The site on this tail assembly chaperone posed a mixed chemical problem. Its helices expose methionines and isoleucines right beside arginines and lysines, so a binder has to cover greasy surface without burying charges that have no partner. A 94-residue helical minibinder was varied against it. Computation supplied every structure and every verdict on whether a mutation helped, hurt or left binding unchanged; nothing was measured.

Target sequence: MAKTKKVDAVKFVEENGFPEVGHFEEKKDLQKFYKQLDDVVLGEWIAIEGLEFKPCEDSEAINRMRMCMAILYLHFPKQPSAKKKAKYADYTMEQLMQMCLDNDVAVEYTESEQIMRMRTIMALRAAGHIEKA

Starting binder: QDLAGIRDDSPDALNRLIDLLFRFKDTGALTTEQAEQQFKKFAKLSPSKQAKALEYLEDMLDFKEADPDSPVSAESISKILILIALMKEDLANQ

In silico complex, binder last:
Amino acid sequence: MAKTKKVDAVKFVEENGFPEVGHFEEKKDLQKFYKQLDDVVLGEWIAIEGLEFKPCEDSEAINRMRMCMAILYLHFPKQPSAKKKAKYADYTMEQLMQMCLDNDVAVEYTESEQIMRMRTIMALRAAGHIEKA
Amino acid sequence: QDLAGIRDDSPDALNRLIDLLFRFKDTGALTTEQAEQQFKKFAKLSPSKQAKALEYLEDMLDFKEADPDSPVSAESISKILILIALMKEDLANQ
């Protein structure tokens, strides 16, 4: 087969069942496929494959996203990443303010300590003086 | 200073936060001011709803990472990551 075909996912599932691992060459092809399927059919895919998935009662949209991610990771396993400790958690507010002074980063004062901390961290990161979380 | 004040533990409070976060996903924009507003709403949630909100934010980021065609900009992702880190910090200090 030399021709890349445009896939009708609903018809494909009706005629063939769910695609097996290896059917899709790229992540984006799988995404285009499952975006055509409704939540009921996605739930059937989850069940048939025996996938671990935590249902979400609060949001149909979150629930759908969790189903799609479970299917995606079945076909394209998530690579482990080193979990980096957030550098923001290592800095006291005094240290953050000193970094602002040292690097001429201006941050508008607010009386909320929590908002002030967020504002300051975001400003320092935007200016390139603090690493990502 | 305690941002919580009078807690808003209604089911609607969590749903409003989720709906707003989906709006940011669809528009592709999150300003620092918008992140501050979301943190203030987060602070009013009960601890159990705060934990759920964090779960949902992480789900949205995982989905964005997996779907690069999403309109959410790299700058917005950066601010969402900071927002999540600070929400986790705040929840851990309760």
């Amino acid at each position: 087969m030399a021709k890349t075909k445009k896939v009708d996912a609903v018809k494909f599932v009706e005629e063939n069942g769910f695609p097996e691992v290896g059917h899709f060459e790229e992540k984006k092809d799988l995404q285009k496929f499952y975006k055509q399927l409704d939540d009921v059919v996605l739930g059937e895919w989850i069940a048939i494959e025996g996938l671990e998935f935590k249902p979400c009662e609060d949001s149909e949209a979150i629930n759908r996203m969790r189903m799609c991610m479970a299917i995606l990771y079945l076909h394209f396993p998530k690579q482990p990443s080193a979990k980096k400790k957030a550098k923001y958690a290592d800095y006291t507010m005094e240290q953050l303010m000193q970094m602002c002074l040292d690097n001429d980063v201006a941050v508008e004062y607010t009386e909320s300590e929590q908002i002030m901390r967020m504002r300051t961290i975001m400003a320092l990161r935007a200016a390139g003086h603090i690493e990502k979380a | 200073q305690d941002l919580a004040g009078i807690r808003d533990d209604s089911p609607d409070a969590l749903n409003r936060l989720i709906d707003l976060l989906f709006r940011f996903k669809d528009t592709g924009a999150l300003t620092t001011e918008q992140a501050e507003q979301q943190f203030k709403k987060f602070a009013k949630l009960s601890p159990s709803k705060q934990a759920k909100a964090l779960e949902y934010l992480e789900d949205m980021l995982d989905f964005k990472e997996a779907d690069p065609d999403s309109p959410v900009s790299a700058e917005s992702i950066s601010k969402i990551l900071i927002l999540i880190a600070l929400m986790k910090e705040d929840l851990a200090n309760q």

Each step was built on, and compared with, the best design so far, called the reference. Mutations are always in the binder.

## Step 1: Positions 19 and 87

Asp19Glu + Met87Lys ranked lower than the starting design. Neither binder residue, Asp19 in helix 1 or Met87 in a loop, had a steady target contact to lose. The variant could not be placed reliably, so contacts did not explain the drop.

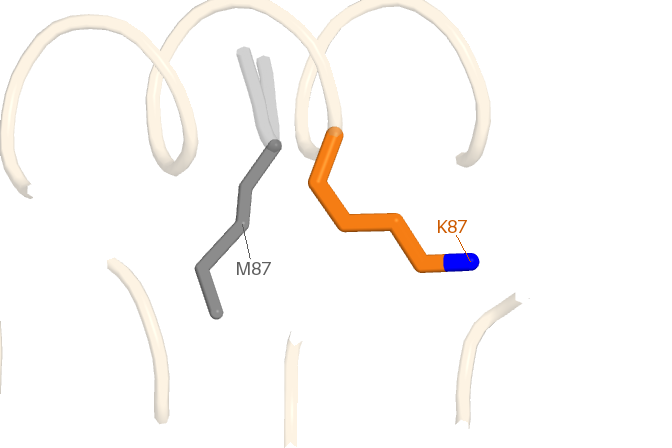
Met87Lys laid onto the reference pose, with the old side chain gray and the new one orange; target residues, blue in these close-ups, are too distant to appear here. Throughout, dashed lines are the polar contacts of just the one model drawn; a bond that most other predictions lack is treated as absent in the text.

## Step 2: Positions 15 and 86

Asn15Asp + Leu86Ile gave a poorer predicted binder, with no dependable pose. Binder Leu86 in helix 4 had rested against target Arg117 and Met118, while binder Asn15 grazed target Asp58. Altered branching or repulsion between two aspartates could each have been responsible.

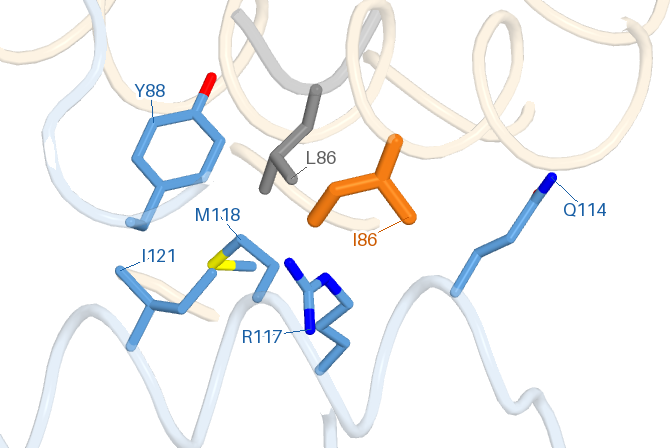
Leu86Ile with target Tyr88, Gln114, Arg117, Met118 and Ile121.

## Step 3: Positions 15 and 66

Asn15Asp + Ala66Asp ranked lower. Binder Ala66 in helix 3 had made a backbone hydrogen bond to target Gln31. Aspartate is a weaker helix former and costly to desolvate, which may have mattered, but the pose was uncertain and the two mutations could not be separated.

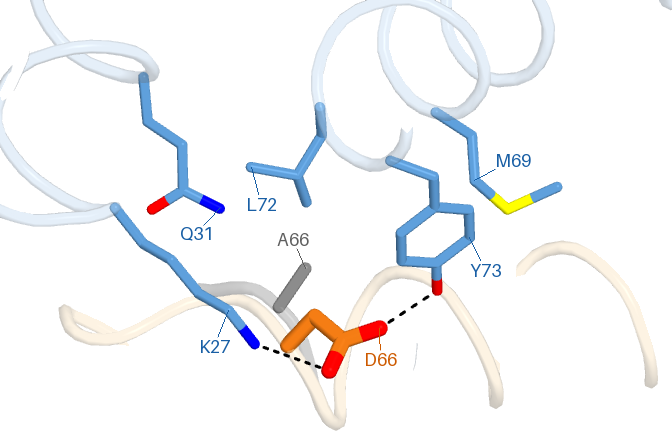
Ala66Asp with target Lys27, Gln31, Met69, Leu72 and Tyr73.

## Step 4: Positions 22 and 55

With Phe22Val + Glu55Trp, the design ranked lower. Binder Phe22 had lain against target Ala61 and Met65, and binder Glu55 had formed salt bridges with target Lys54 and Arg66. No clear pose emerged, plausibly because one mutation shrank a hydrophobic contact and the other removed a complementary charge.

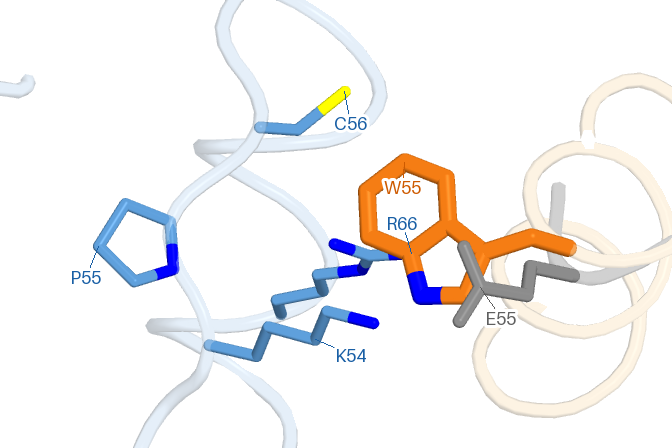
Glu55Trp laid onto the reference pose, with target Lys54, Pro55, Cys56 and Arg66.

## Step 5: Positions 9 and 19

Asp9Ile + Asp19Glu ranked far higher and became the reference. Neither aspartate had engaged the target steadily. Now the binder's loop residue Ile9 lay against target Gln114 and made a backbone hydrogen bond to it. Binder Glu19, one methylene longer than before, formed a salt bridge with target Arg125 and a backbone hydrogen bond to target Tyr88.

The pose also shifted. Binder Arg7, Asn15 and Ile18 picked up target Gln114, Ala89 and Tyr88, respectively. Binder Leu3 left target Ile115, and binder Thr32 and Ala35 left target Met122. The gain probably reflected this wider engagement of the N-terminal loop and helix 1. Neither mutation could be credited alone, and Asp19Glu had also been part of the losing pair in step 1.

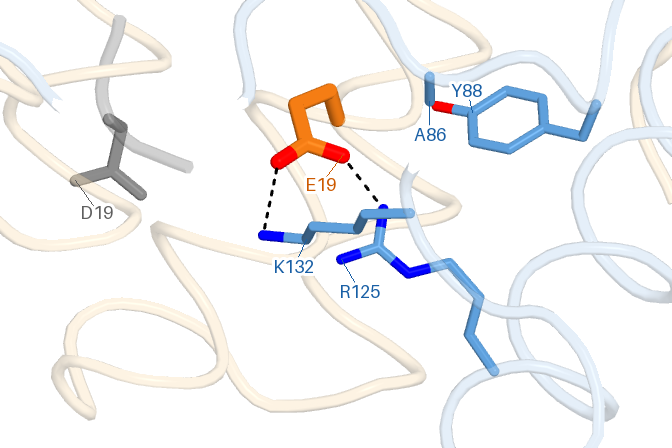
Asp19Glu, with the old binder laid onto the new pose, beside target Ala86, Tyr88, Arg125 and Lys132.

## Step 6: Positions 22 and 63

Phe22Trp + Phe63Trp was a far poorer predicted binder. In the shifted reference, binder Phe22 sat on target Met122 and Arg125, and binder Phe63 on target Met65 and Met69. Aromatic rings generally pair well with methionine, but the larger indoles may not have fitted, and the variant found no convincing placement.

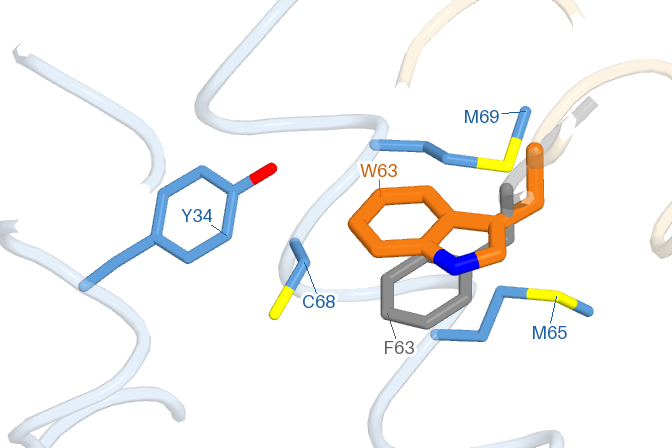
Phe63Trp with target Tyr34, Met65, Cys68 and Met69.

## Step 7: Positions 9 and 63

Ile9Asn + Phe63Leu ranked far lower, and its pose was unresolved. A polar amide replaced the hydrocarbon lying against target Gln114, and a smaller, nonaromatic side chain replaced the ring on target Met65 and Met69. Either could have weakened the packing.

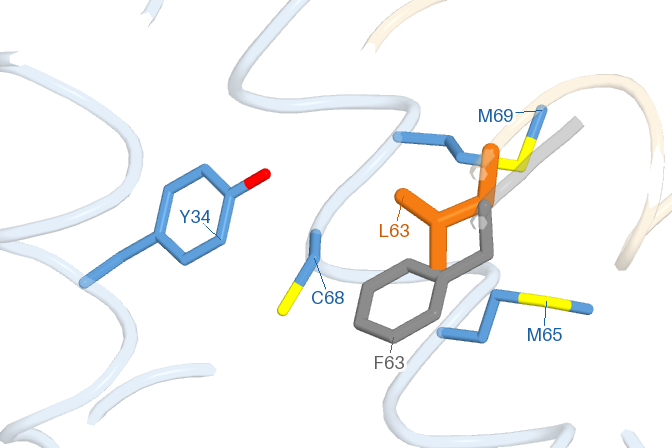
Phe63Leu with target Tyr34, Met65, Cys68 and Met69.

## Step 8: Position 15

Asn15Asp alone ranked far lower. Binder Asn15 had been resting on target Ala89, and the variant could not be positioned with confidence. Aspartate has nearly the same shape, so the likely cause was the added charge or the loss of the amide's hydrogen-bond donor beside this target loop.

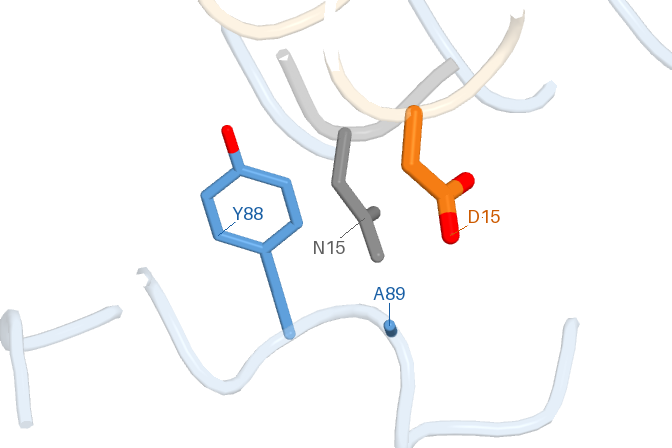
Asn15Asp laid onto the reference pose, with target Tyr88 and Ala89.

## Step 9: Position 7

Arg7Ser produced a much poorer predicted binder, without a trustworthy pose. Binder Arg7 had made only a backbone hydrogen bond to target Gln114, which serine could in principle keep. The contacts therefore did not explain so large a loss.

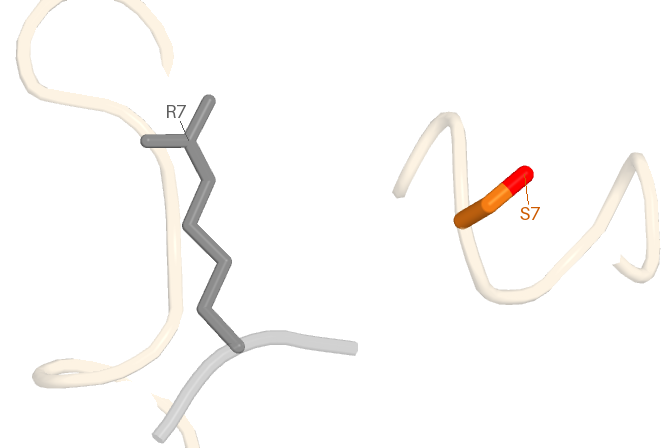
Arg7Ser laid onto the reference pose, with no target residue near enough to draw.

## Step 10: Positions 7 and 36

Arg7Gln + Glu36Gln ranked far lower and gave no reliable complex. Binder Glu36 in helix 2 had touched target Ile115 and Met118 and paired with target Arg119. Glutamine cannot make that salt bridge, but step 9 suggested that losing binder Arg7 might have been enough by itself.

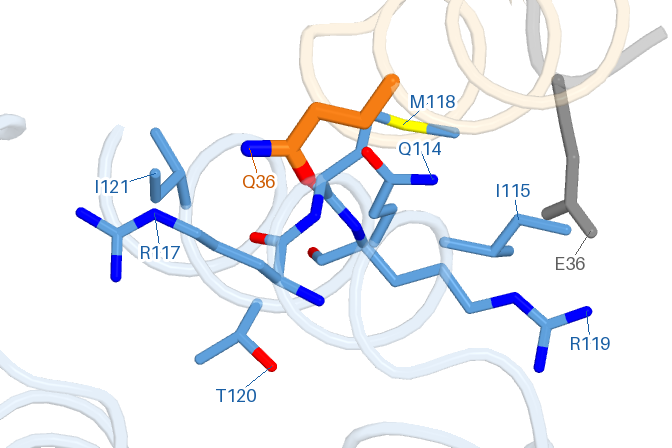
Glu36Gln laid onto the reference pose, with target residues including Ile115, Met118 and Arg119.

## Step 11: Positions 6 and 87

Ile6Met + Met87Lys ranked higher, and both mutations were carried forward. Binder Ile6 had only brushed target Ser112 and Gln114, whereas the longer, flexible methionine settled against target Ile115. Binder Lys87 kept its predecessor's contact with target Asp58 and added a salt bridge, while binder Lys52 lost its bridge to that aspartate. Either mutation could have supplied the gain. Met87Lys had appeared in step 1 too, but in a design where that position had no steady target partner.

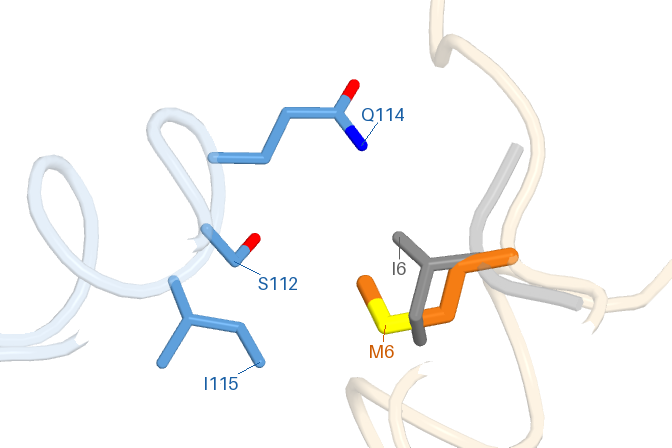
Ile6Met with target Ser112, Gln114 and Ile115.

## Step 12: Positions 18 and 25

Ile18Met + Lys25Phe was a far poorer predicted binder. Along helix 1, binder Ile18 had fitted against target Tyr88, Met118 and Ile121, and binder Lys25 against target Met122. Both replacements were hydrophobic, yet the pose became uncertain, suggesting that shape mattered on this patch as well as greasiness.

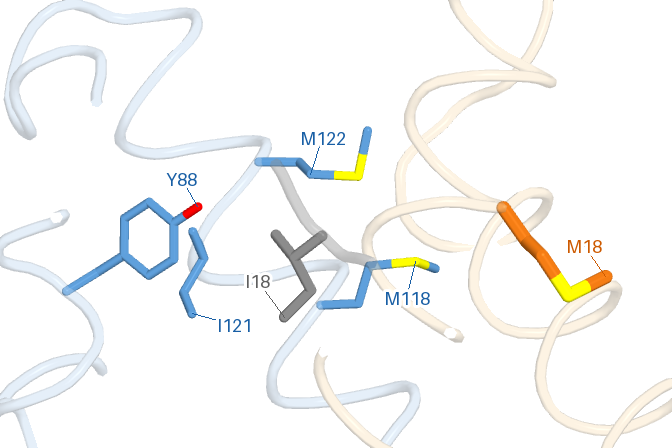
Ile18Met laid onto the reference pose, with target Tyr88, Met118, Ile121 and Met122.

## Step 13: Position 36

Glu36Tyr ranked about level with the reference and was not kept. The tyrosine gave up the salt bridge to target Arg119 and the contact with target Ile115, lying instead across target Met118, Arg119 and Met122. Binder Leu14 and Asn15 gained contacts with target Ala89 and Ala86, respectively, while binder Lys25 lost target Met122. Gains and losses apparently balanced.

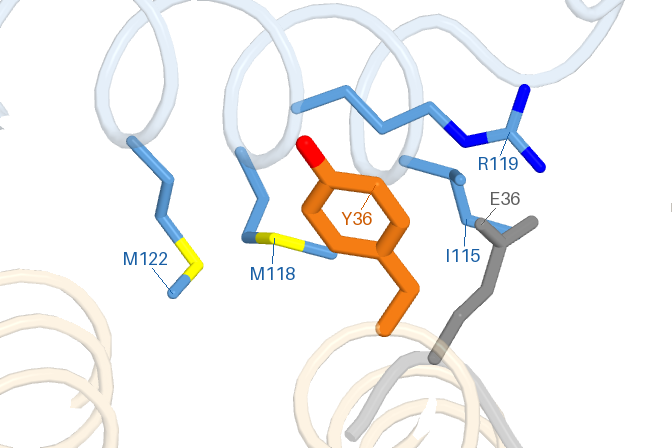
Glu36Tyr with target Ile115, Met118, Arg119 and Met122.

## Step 14: Positions 9 and 52

Ile9Gly + Lys52Met ranked far lower, with no settled pose. Binder Lys52 by now only skimmed target Asp58. Glycine removed the side chain lying on target Gln114 and may have loosened the binder's loop, although its effect was not isolated.

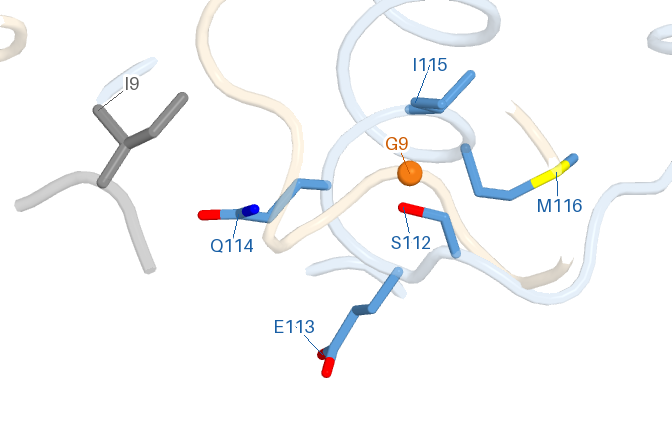
Ile9Gly laid onto the reference pose, with target Ser112 through Met116.

## Step 15: Positions 9 and 62

Ile9Val + Asp62Ser made a much poorer predicted binder. Binder Val9 did not hold target Gln114, and binder Ser62 lacked even the aspartate's marginal contact with target Met69. The pose moved, separating binder Leu3, Arg7 and Phe22 from target Glu111, Gln114 and Ala126, respectively. Two small changes seemed to have disturbed the overall seating.

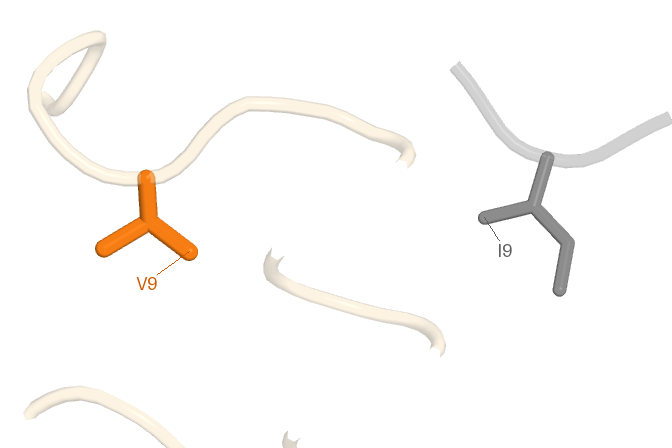
Ile9Val, with the old binder laid onto the new pose and no target residue near enough to draw.

## Step 16: Position 63

Phe63Tyr ranked far lower. Binder Phe63 had nestled against target Met65, Cys68 and Met69, and one added hydroxyl left the placement in doubt. A snug, nonpolar site would explain this, and would also fit the losses in the pairs carrying tryptophan or leucine here.

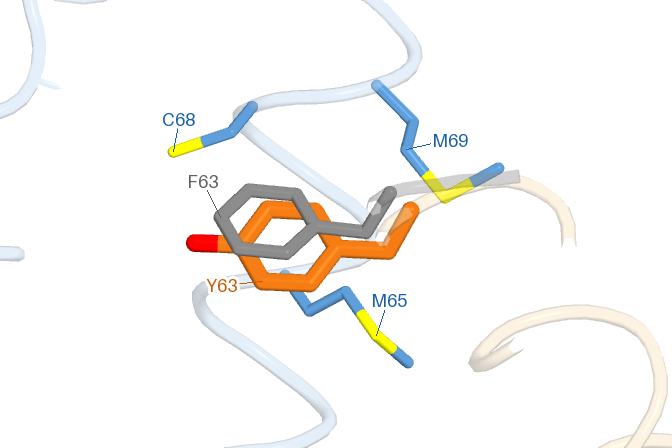
Phe63Tyr with target Met65, Cys68 and Met69.

## Step 17: Position 40

Lys40Ile was a better predicted binder and became the reference. This helix 2 position touched target Ile115 both before and after, but a branched hydrocarbon probably suited that partner better than a charged side chain. Binder Leu3 also joined in on target Ile115, binder Met6 reached target Gln114, and binder Leu14 met target Ala89. Binder Ile9 lost both its contacts with target Gln114, so those were evidently not indispensable.

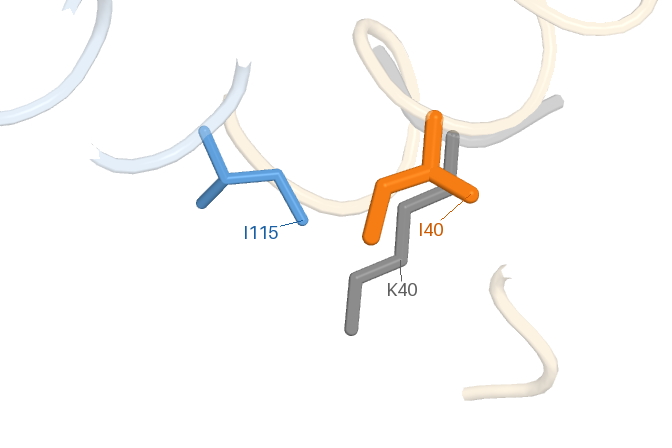
Lys40Ile with target Ile115.

## Step 18: Positions 11 and 72

Pro11Met + Val72Tyr ranked far lower and could not be placed dependably. Binder Pro11 and Val72 had made only glancing contact with target Ala89 and Met65, respectively, so lost contacts explained little. A changed start to helix 1 or crowding by the tyrosine were possible causes.

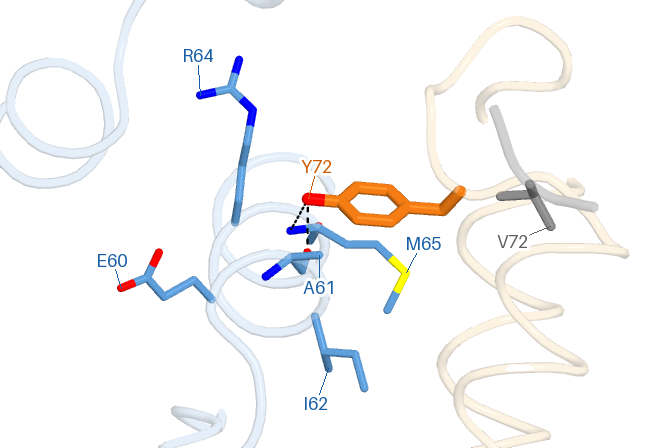
Val72Tyr with target Glu60, Ala61, Ile62, Arg64 and Met65.

## Step 19: Position 19

Glu19Ile ranked lower. Binder Glu19 had hydrogen-bonded to target Tyr88 and paired with target Arg125. Isoleucine leaned on target Ala86 and Tyr88, with a backbone hydrogen bond to the latter. Binder Ile9 replaced Met6 on target Gln114, and binder Asn15 replaced Leu14 on target Ala89 while losing its hydrogen bond to the backbone of target Ala86. The new packing apparently did not repay the lost polar interactions.

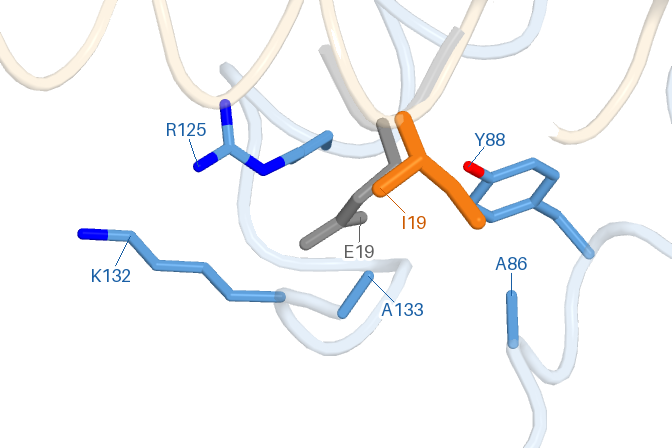
Glu19Ile with target Ala86, Tyr88, Arg125, Lys132 and Ala133.

## The resulting design

The best design came from step 17 and ranked far higher than the start. It carried Ile6Met + Asp9Ile + Asp19Glu + Lys40Ile + Met87Lys, and its interface was predicted with confidence.

Final binder: QDLAGMRDISPDALNRLIELLFRFKDTGALTTEQAEQQFIKFAKLSPSKQAKALEYLEDMLDFKEADPDSPVSAESISKILILIALKKEDLANQ

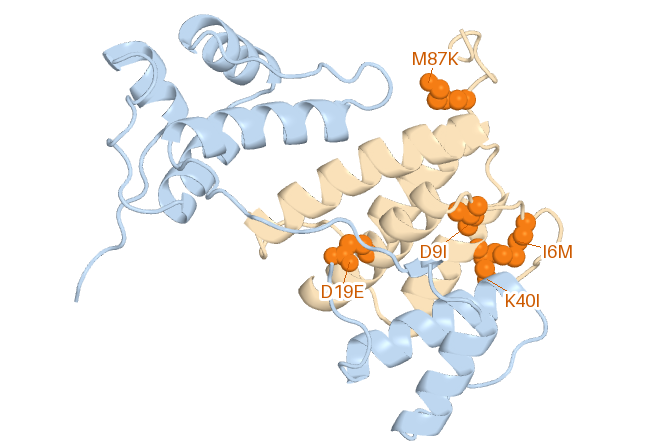
The final complex, with the target pale blue, the binder pale orange and side chains that differ from the start as orange spheres.

The predictions favored close-fitting hydrophobic cover on the target's helices. Binder Leu3, Met6 and Ile40 gathered around target Ile115. Binder Ile18 covered target Tyr88 and Ile121, binder Phe22 covered target Met122, and binder Phe63 lay on target Met65, Cys68 and Met69. Single mutations supported isoleucine over lysine at binder position 40 and phenylalanine over tyrosine at 63.

Around those patches, the favored design matched charges: binder Glu19 with target Arg125, binder Glu55 and Asp59 with target Arg66, binder Asp67 with target Lys35, and binder Lys87 with target Asp58. The neutral amide of binder Asn15 hydrogen-bonded to the backbone of target Ala86, Tyr88 and Ala89. Binder position 36 accepted either glutamate or tyrosine.

The predictions also favored keeping binder Arg7 and, on evidence from paired mutations only, Ile9, although the final contacts explained neither well. The binder changes they most clearly argued against were an acid at 15, serine at 7, a hydroxyl on the ring at 63, and trading the glutamate at 19 for a hydrophobic isoleucine.